The starting design is a 92-residue minibinder of four strands and a helix, modelled against a bacterial GST C-terminal domain-containing protein.

Target sequence, possibly a single domain of the protein: MPMDVKGRSKVMQWLMFQMGGIGPMMGQANVLYRYFPEKIPAAIDRYQGESTRLFRVMDGHLKDHEYLAGDYSIADIANWAWVRIHKWSGVSTEGMPHLQRWIDTIRARPAVQKGIEMPPSNLNMRVDDESKAKQFAEEARKMVETGKGREAGV

Starting binder sequence: DDFDDLMVAFFGPDPNGNEYYVIVEYDPDTGTYYIYTGVVSGDDDDDEVIYFEEYEAKSEEEFEFILVYASIRLAQYFFDSNNDFSDFDFDD

Computed backbone of the complex, before any changes:
């Protein structure tokens, strides 16, 4: 992750893009398309359409940049984890060659391949440490209330 | 620089009101990354932590691997954990 103010600002902007755009819009598209038994085409079209618009923003940016924030960073990982499932979401990357290249470049990384290949655990959700869990919840709520991820600053 | 918490991934609420987080901390004294993943109930009055996991990584490669894994698990949980992406062709 870049250490200077401009580099950190770019990483934070693309993290907010995931948190405010890619995740929510693809998430709602998937819920309506895959989760709900009754399909509501206008709602599906709205969230898939907004996801497509966000993909076009990424593609246009990636024309002149190898990675979202310049150098490879956590902003790429955060967005990539969602963008890679675009077919499942019913969102096409057709006509977006720079986004397609970015998807493939990140997939080819050895650490990324290792992360993909780990078997998912059954999600019997448990809280093993209530103190840490409470601290986590407070930090997460604070970040949502400010509308962005936390920067340096103590 | 000071040791910072940095939210890496967030999305929600899902239809049940749950919100999904990945938070990263870096300790420059030890060179260790801490990765926290969690699902928090979106109840207006109480945030109940439904899921919480903590990871450590001591190299950039290990950090990358774990962060990818954590991000994929959040996507699986969000999509009703019985979805299996192992057979899905992401290249088609």
């Amino acid at each position: 992750m870049p250490m200077d103010v401009k580099g950190r600002s770019k990483v934070m902007q693309w993290l907010m893009f995931q948190m405010g755009g890619i995740g929510p819009m693809m998430g709602q598209a998937n819920v309506l398309y895959r989760y709900f038994p009754e399909k509501i085409p206008a709602a599906i079209d709205r969230y898939q359409g907004e996801s497509t618009r966000l993909f076009r923003v990424m593609d246009g940016h990636l024309k002149d940049h190898e990675y979202l924030a310049g150098d490879y960073s956590i902003a790429d990982i955060a967005n990539w984890a969602w963008v890679r499932i675009h077919k499942w979401s019913g969102v096409s990357t057709e006509g977006m060659p720079h986004l397609q290249r970015w998807i493939d470049t990140i997939r080819a990384r050895p650490a990324v391949q290792k992360g993909i290949e780990m078997p998912p655990s059954n999600l019997n959700m448990r809280v093993d440490d209530e103190s840490k869990a409470k601290q986590f919840a407070e930090e997460a709520r604070k970040m949502v209330e400010t509308g962005k991820g936390r920067e340096a600053g103590v | 620089d000071d040791f910072d918490d940095l939210m890496v991934a967030f999305f929600g609420p899902d239809p049940n009101g749950n919100e999904y987080y990945v938070i990263v901390e870096y300790d420059p004294d030890t060179g260790t990354y801490y990765i926290y993943t969690g699902v928090v109930s979106g109840d207006d009055d109480d945030d109940e932590v439904i899921y919480f996991e903590e990871y450590e990584a001591k190299s950039e490669e290990e950090f990358e691997f774990i962060l990818v894994y954590a991000s994929i698990r959040l996507a699986q949980y969000f999509f009703d954990s019985n979805n299996d992406f192992s057979d899905f062709d992401f290249d088609d």

The binder's first strand runs along target M12, L15 and M19, with a hydrogen bond from the backbone of binder F10 to target Q18. Its sheet covers the target helix bearing F136, A137 and A140. The binder helix extends from target Y72 and R109, past I77 and G115, to V31 and W82. Every gain, loss or lack of change described here is estimated by computation, as is every structure, and none is measured. Mutations always refer to the binder.

## Candidate 1: A75M

A75, in the binder helix, makes no lasting contact with the target. With methionine there, predicted affinity increases over the starting design, and this candidate becomes the running best. M75 reaches target A81, W82 and I85, so its longer side chain probably fills hydrophobic space that alanine leaves empty.

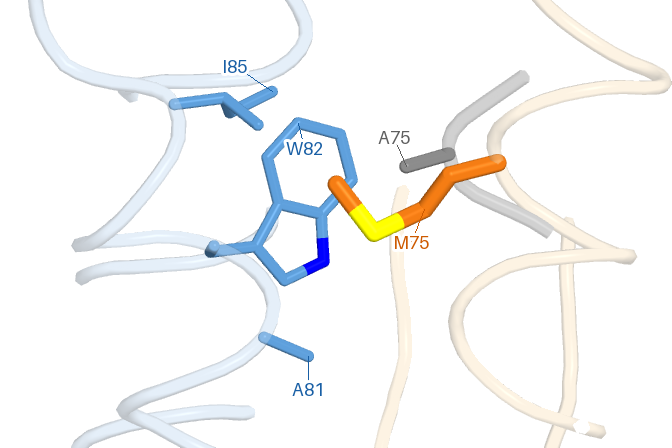
A75M beside target A81, W82 and I85, with the old side chain gray, the new one orange and target residues blue. In every panel, a dashed line is a polar contact in that particular model; the description keeps to bonds found in a majority of the models.

## Candidate 2: P15I

Binder P15 lies in a loop and rests against target V31. Predicted affinity decreases sharply on mutation to isoleucine. I15 finds no steady partner, the binder shifts, and its F10 and F11 lose contacts with target Q18, M19 and W82. Since isoleucine is also hydrophobic, the missing feature may be proline's restraint on the loop.

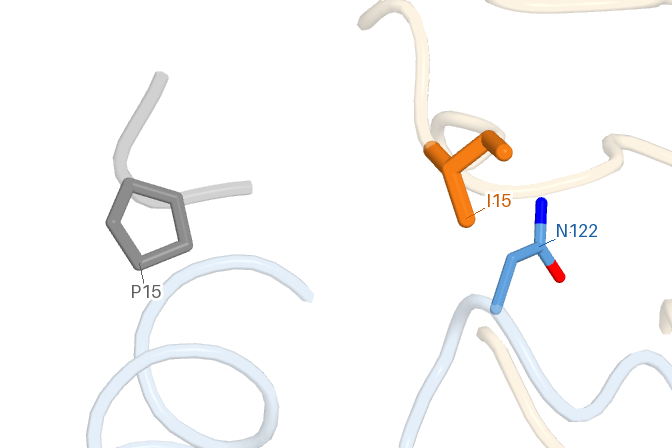
P15I near target N122, with the old binder laid onto the new pose.

## Candidate 3: D5E

On the first strand, binder D5 sits near the like charge of target E139. Lengthening it to glutamate makes the modelled interface deteriorate markedly. E5 has no stable contact, and the binder shifts, losing the same contacts at its F10 and F11. The local chemistry does not explain so large an effect.

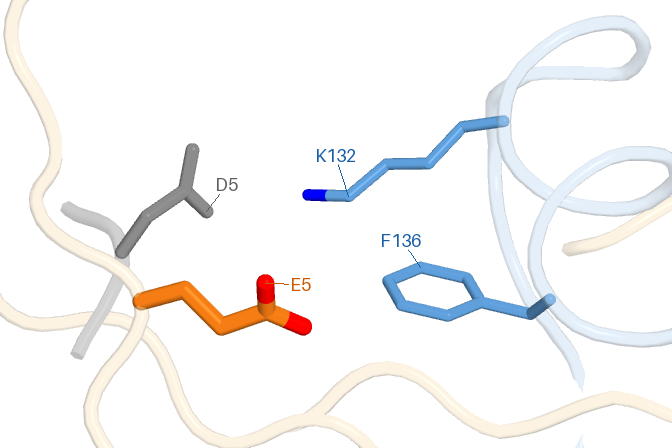
D5E with target K132 and F136.

## Candidate 4: M7Y/F11I/P13E/Y51I

In the binder's first strand, M7 meets target M19 and M143, and F11 meets target G23 and W82. The loop backbone at binder P13 hydrogen-bonds to target Q28, while Y51, on the fourth strand, grazes target M125 and V127. Together the mutations cause a large decrease in predicted affinity.

In the shifted pose, Y7 only brushes target Q18 and M19, I11 and E13 make glancing contact around target L123, and I51 has no steady partner. Weaker first-strand packing may contribute, but no single mutation can be blamed.

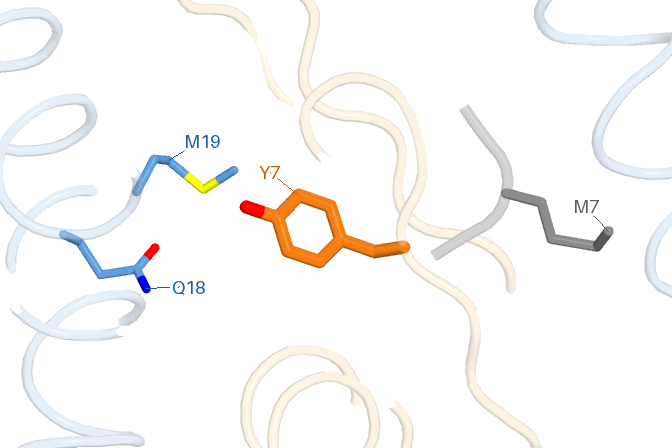
M7Y with target Q18 and M19, the old binder overlaid on the new pose.

## Candidate 5: Y69F

Y69 of the binder helix lies against target G115, M118 and P119 and hydrogen-bonds to the backbone of that proline. Without its hydroxyl, predicted affinity decreases. The binder moves, and F69 settles against target W80, R84 and I116. The hydrogen bond plausibly helps position the helix.

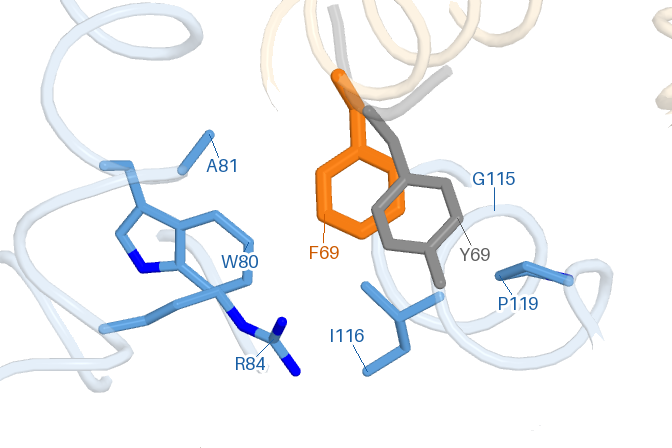
Y69F with target W80, A81, R84, G115, I116 and P119, the old binder overlaid on the new pose.

## Candidate 6: G12V

Binder G12, a loop residue, lightly touches target P24. The modelled interface deteriorates when valine replaces it. The binder adopts a different pose, in which V12 makes no lasting contact. A branched side chain may be incompatible with the loop shape that glycine allows.

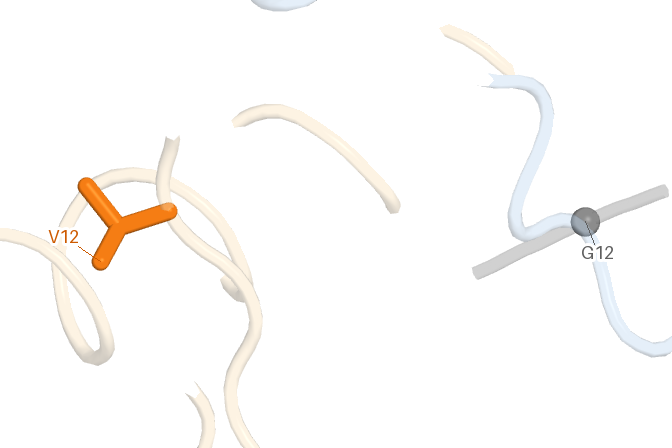
G12V with the old binder overlaid on the new pose and no target residue close enough to draw.

## Candidate 7: F79K

From the binder helix, F79 nestles among target N30, W82, I85 and W88. Lysine here decreases predicted affinity. K79 retains most of these neighbours and hydrogen-bonds to target Y35, but it loses target W82 and the binder sits differently. A polar bond seems poor compensation for an aromatic ring in this largely hydrophobic site.

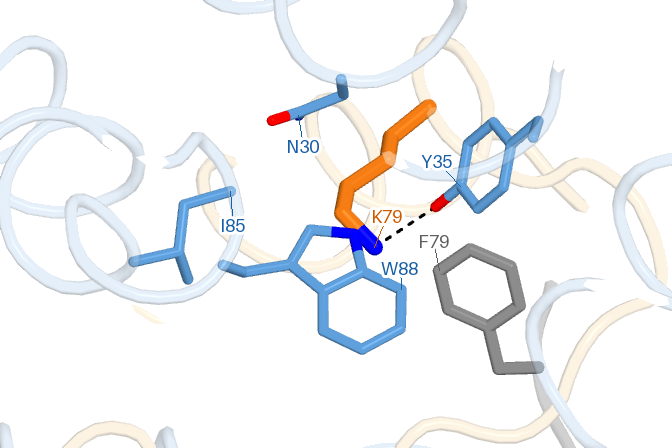
F79K with target N30, Y35, I85 and W88, the old binder overlaid on the new pose.

## Candidate 8: M7P

Binder M7 spans target M19 and M143 from the first strand. With proline in its place, the modelled interface deteriorates. P7 holds neither partner, and the pose shifts at the expense of contacts made by binder F10 and F11. Proline lacks both methionine's reach and a backbone amide hydrogen, and either loss could unsettle the strand.

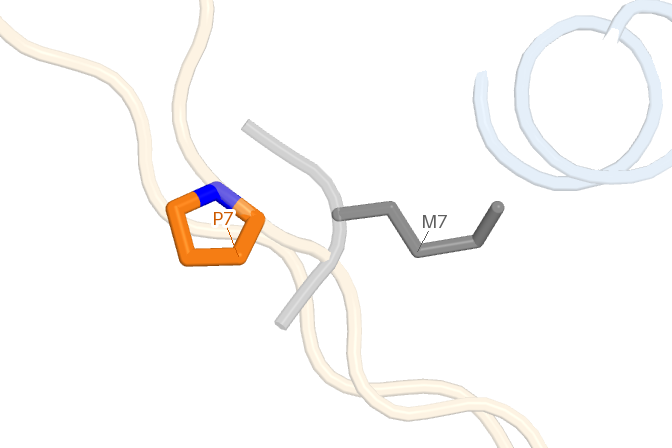
M7P with the old binder overlaid on the new pose and no target residue within drawing range.

## Candidate 9: E25A/V40I/E54F/S71L

In the binder sheet, E25 has no steady target contact, V40 touches target F136 and A137, and E54 forms a salt bridge with target K132. In the helix, S71 only grazes target A81. Predicted affinity increases, and all four mutations join A75M in the running best.

L71 fits against target I77 and A81, while F54 lies on target V127 and shares a backbone hydrogen bond with it. A25 still has no partner, and I40 merely skims target A137 and A140. The new packing at binder positions 54 and 71 is a plausible source of the gain, although neither is tested alone.

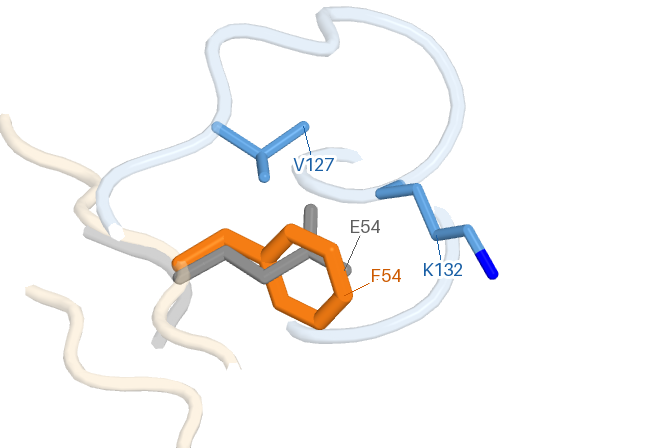
E54F with target V127 and K132.

## Candidate 10: V8P

Binder V8, in the first strand, leans on target L15. Proline brings a steep decrease in predicted affinity. P8 makes no steady contact, the pose shifts, and the binder's backbone hydrogen bonds to target Q18 and Q28 disappear. As at position 7, proline probably distorts a strand that must lie close to the target.

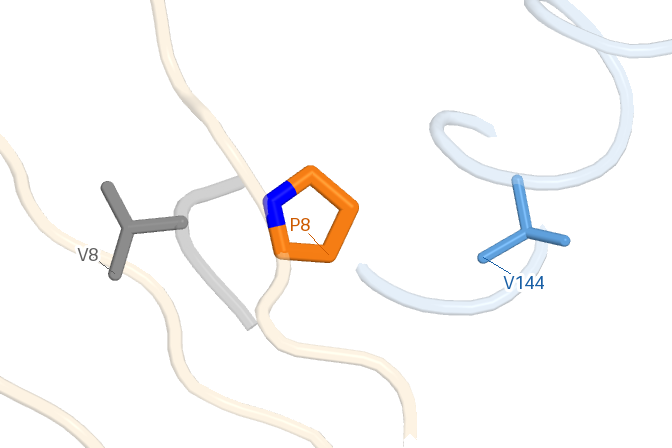
V8P near target V144, the old binder overlaid on the new pose.

## Candidate 11: F65A

F65 in the binder helix covers target A111, K114 and M118. Predicted affinity is essentially unchanged with alanine, and the running best keeps F65. A65 still touches target A111 and K114, suggesting that the ring adds little despite its place at the interface.

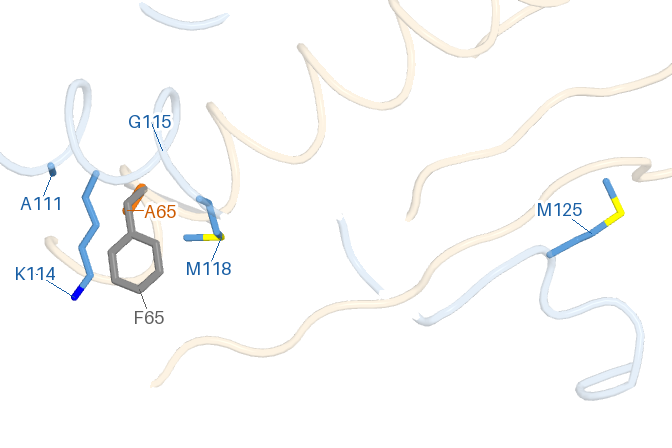
F65A with target A111, K114, G115, M118 and M125.

## Candidate 12: F54H

On the fourth strand, binder F54 engages target V127 through packing and a backbone hydrogen bond. The modelled interface deteriorates with histidine. H54 instead touches target M125, and the binder takes a different pose. The smaller, more polar ring may hold this target loop less well.

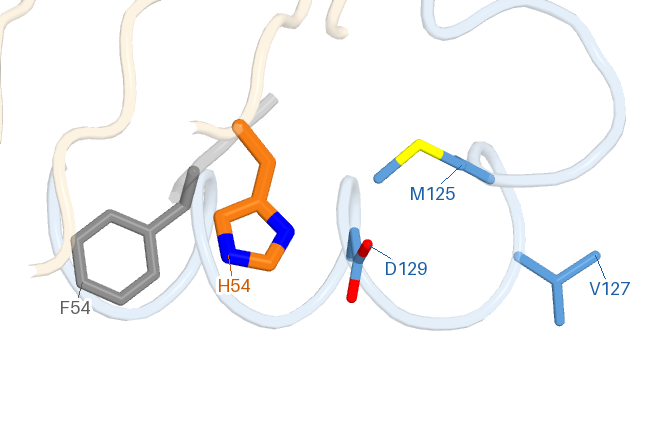
F54H with target M125, V127 and D129.

## Candidate 13: N82F

Binder N82, in the helix, has no regular partner on the target. The modelled interface improves with phenylalanine, and N82F is carried into the running best. The new ring lies against target V31 and F36, probably burying more hydrophobic surface. Elsewhere, the hydrogen bond to target Q18 passes from the backbone of binder F10 to that of V8, and binder P13 and P15 release target Q28 and V31.

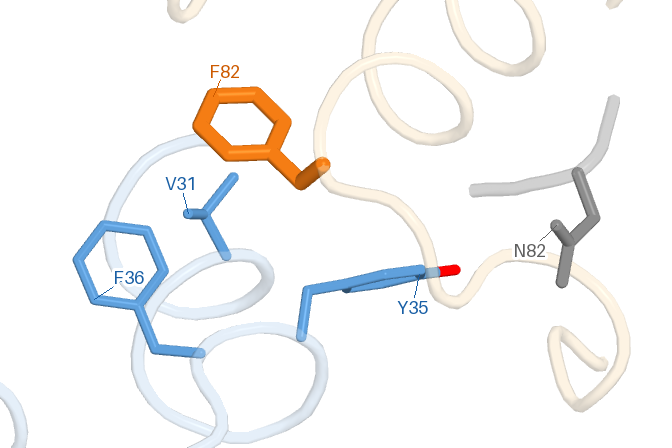
N82F with target V31, Y35 and F36, the old binder overlaid on the new pose.

## Candidate 14: Y21F

Binder Y21 reaches from the second strand to target A140. Removing its hydroxyl leaves predicted affinity about level, so the mutation is not kept. F21 contacts target F136 as well as A140, which suggests that the ring is sufficient here.

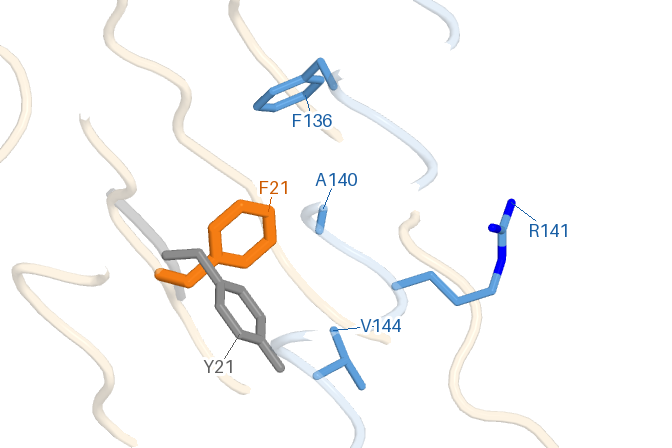
Y21F with target F136, A140, R141 and V144.

## Candidate 15: A9V

A9, on the binder's first strand, makes faint contact with target Q18 and M19. Predicted affinity decreases when it is enlarged to valine. V9 adds only a light touch on target A78, while the backbone hydrogen bond to target Q18 and some sheet contacts with target F136 and M143 are lost. The extra bulk may keep the strand from seating closely.

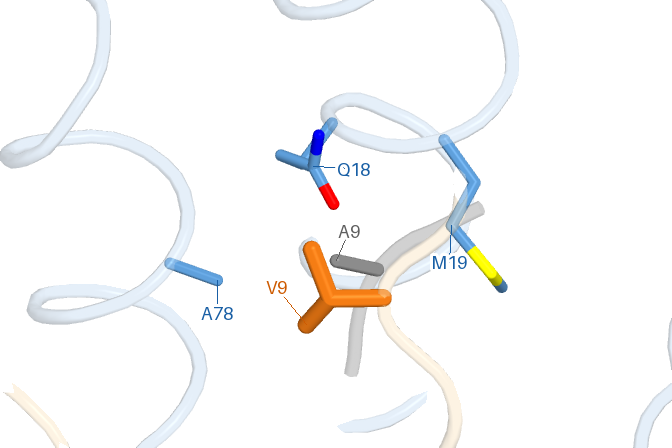
A9V with target Q18, M19 and A78.

## Candidate 16: I40V/E61G/L71R/F90Y

Binder I40, on the third strand, contacts target A137. In the binder helix, E61 brushes target A111 and L71 rests on target I77 and A81, while F90 in the tail meets target R84 and I85. The combination makes the modelled interface deteriorate.

R71 hydrogen-bonds to target Q18 and the backbone of target A78, giving up leucine's contacts. V40 adds target F136, G61 still brushes target A111, and Y90 retains only target I85. Placing a charge in a hydrophobic site at position 71 is a likely cost, though the mutations cannot be separated.

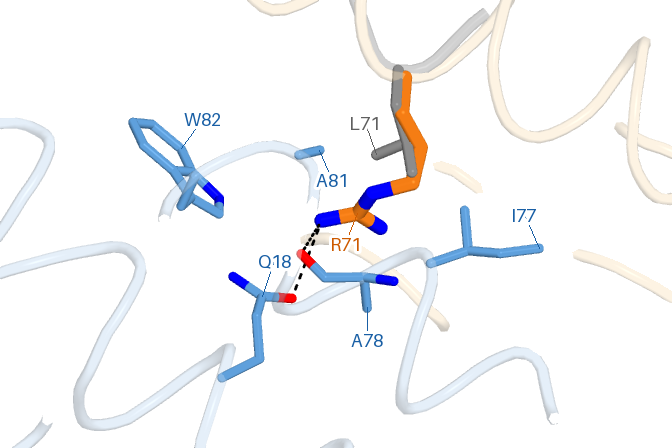
L71R with target Q18, I77, A78, A81 and W82.

## Candidate 17: Y21T

Threonine replaces binder Y21, the second-strand residue lying on target A140. Predicted affinity decreases greatly. T21 has no lasting contact, and the binder shifts. Given that phenylalanine is tolerated, this position appears to need the reach and surface of a large side chain.

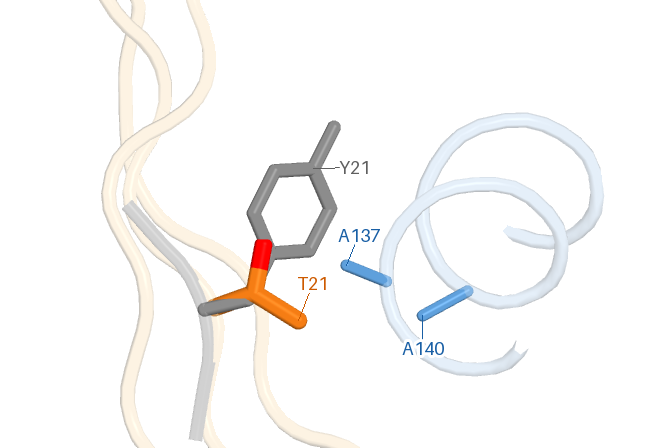
Y21T with target A137 and A140, the old binder overlaid on the new pose.

## Candidate 18: P13E

In the running best, loop residue P13 has no steady target contact. With glutamate there, the modelled interface deteriorates severely. E13 forms a backbone hydrogen bond with target Q28, but the first strand's contacts rearrange: binder L6, M7 and V8 lose target M12, M19 and Q18, and binder F10 and F11 take over the latter two. Proline may therefore act indirectly, by keeping the strand aligned.

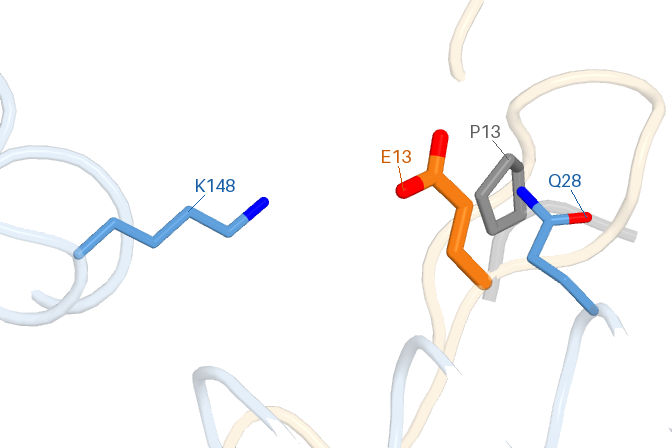
P13E with target Q28 and K148, the old binder overlaid on the new pose.

## What the predictions favor

The best design overall carries E25A/V40I/E54F/S71L/A75M/N82F. Its predicted affinity is far higher than that of the starting design, and its interface is modelled with confidence.

Final binder sequence: DDFDDLMVAFFGPDPNGNEYYVIVAYDPDTGTYYIYTGVISGDDDDDEVIYFEFYEAKSEEEFEFILVYALIRLMQYFFDSFNDFSDFDFDD

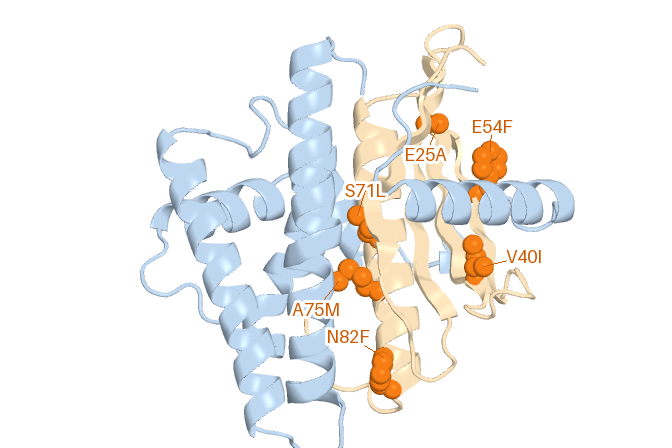
The whole final complex, with the target pale blue, the binder pale orange and side chains that differ from the start as orange spheres.

The predictions favor a binder helix with a broad hydrophobic face. The clearest support is for methionine at position 75, against target A81 and W82, and phenylalanine at 82, against target V31 and F36. Binder F79 is preferred to lysine, and Y69 does better with its hydroxyl, whereas the ring at 65 is dispensable. Leucine at 71 fits the same pattern, though its evidence comes only from combined mutations.

In the binder sheet, the models favor methionine at 7 between target M19 and M143, a small residue at 9, an aromatic ring at 21 over target A140, and phenylalanine over histidine at 54. They disfavor proline at 7 or 8, glutamate at 5, positive charge on the hydrophobic helix face, and the tested replacements of G12, P13 and P15. That binder loop makes little direct contact in the final model, but its shape appears to keep the first strand seated along the target.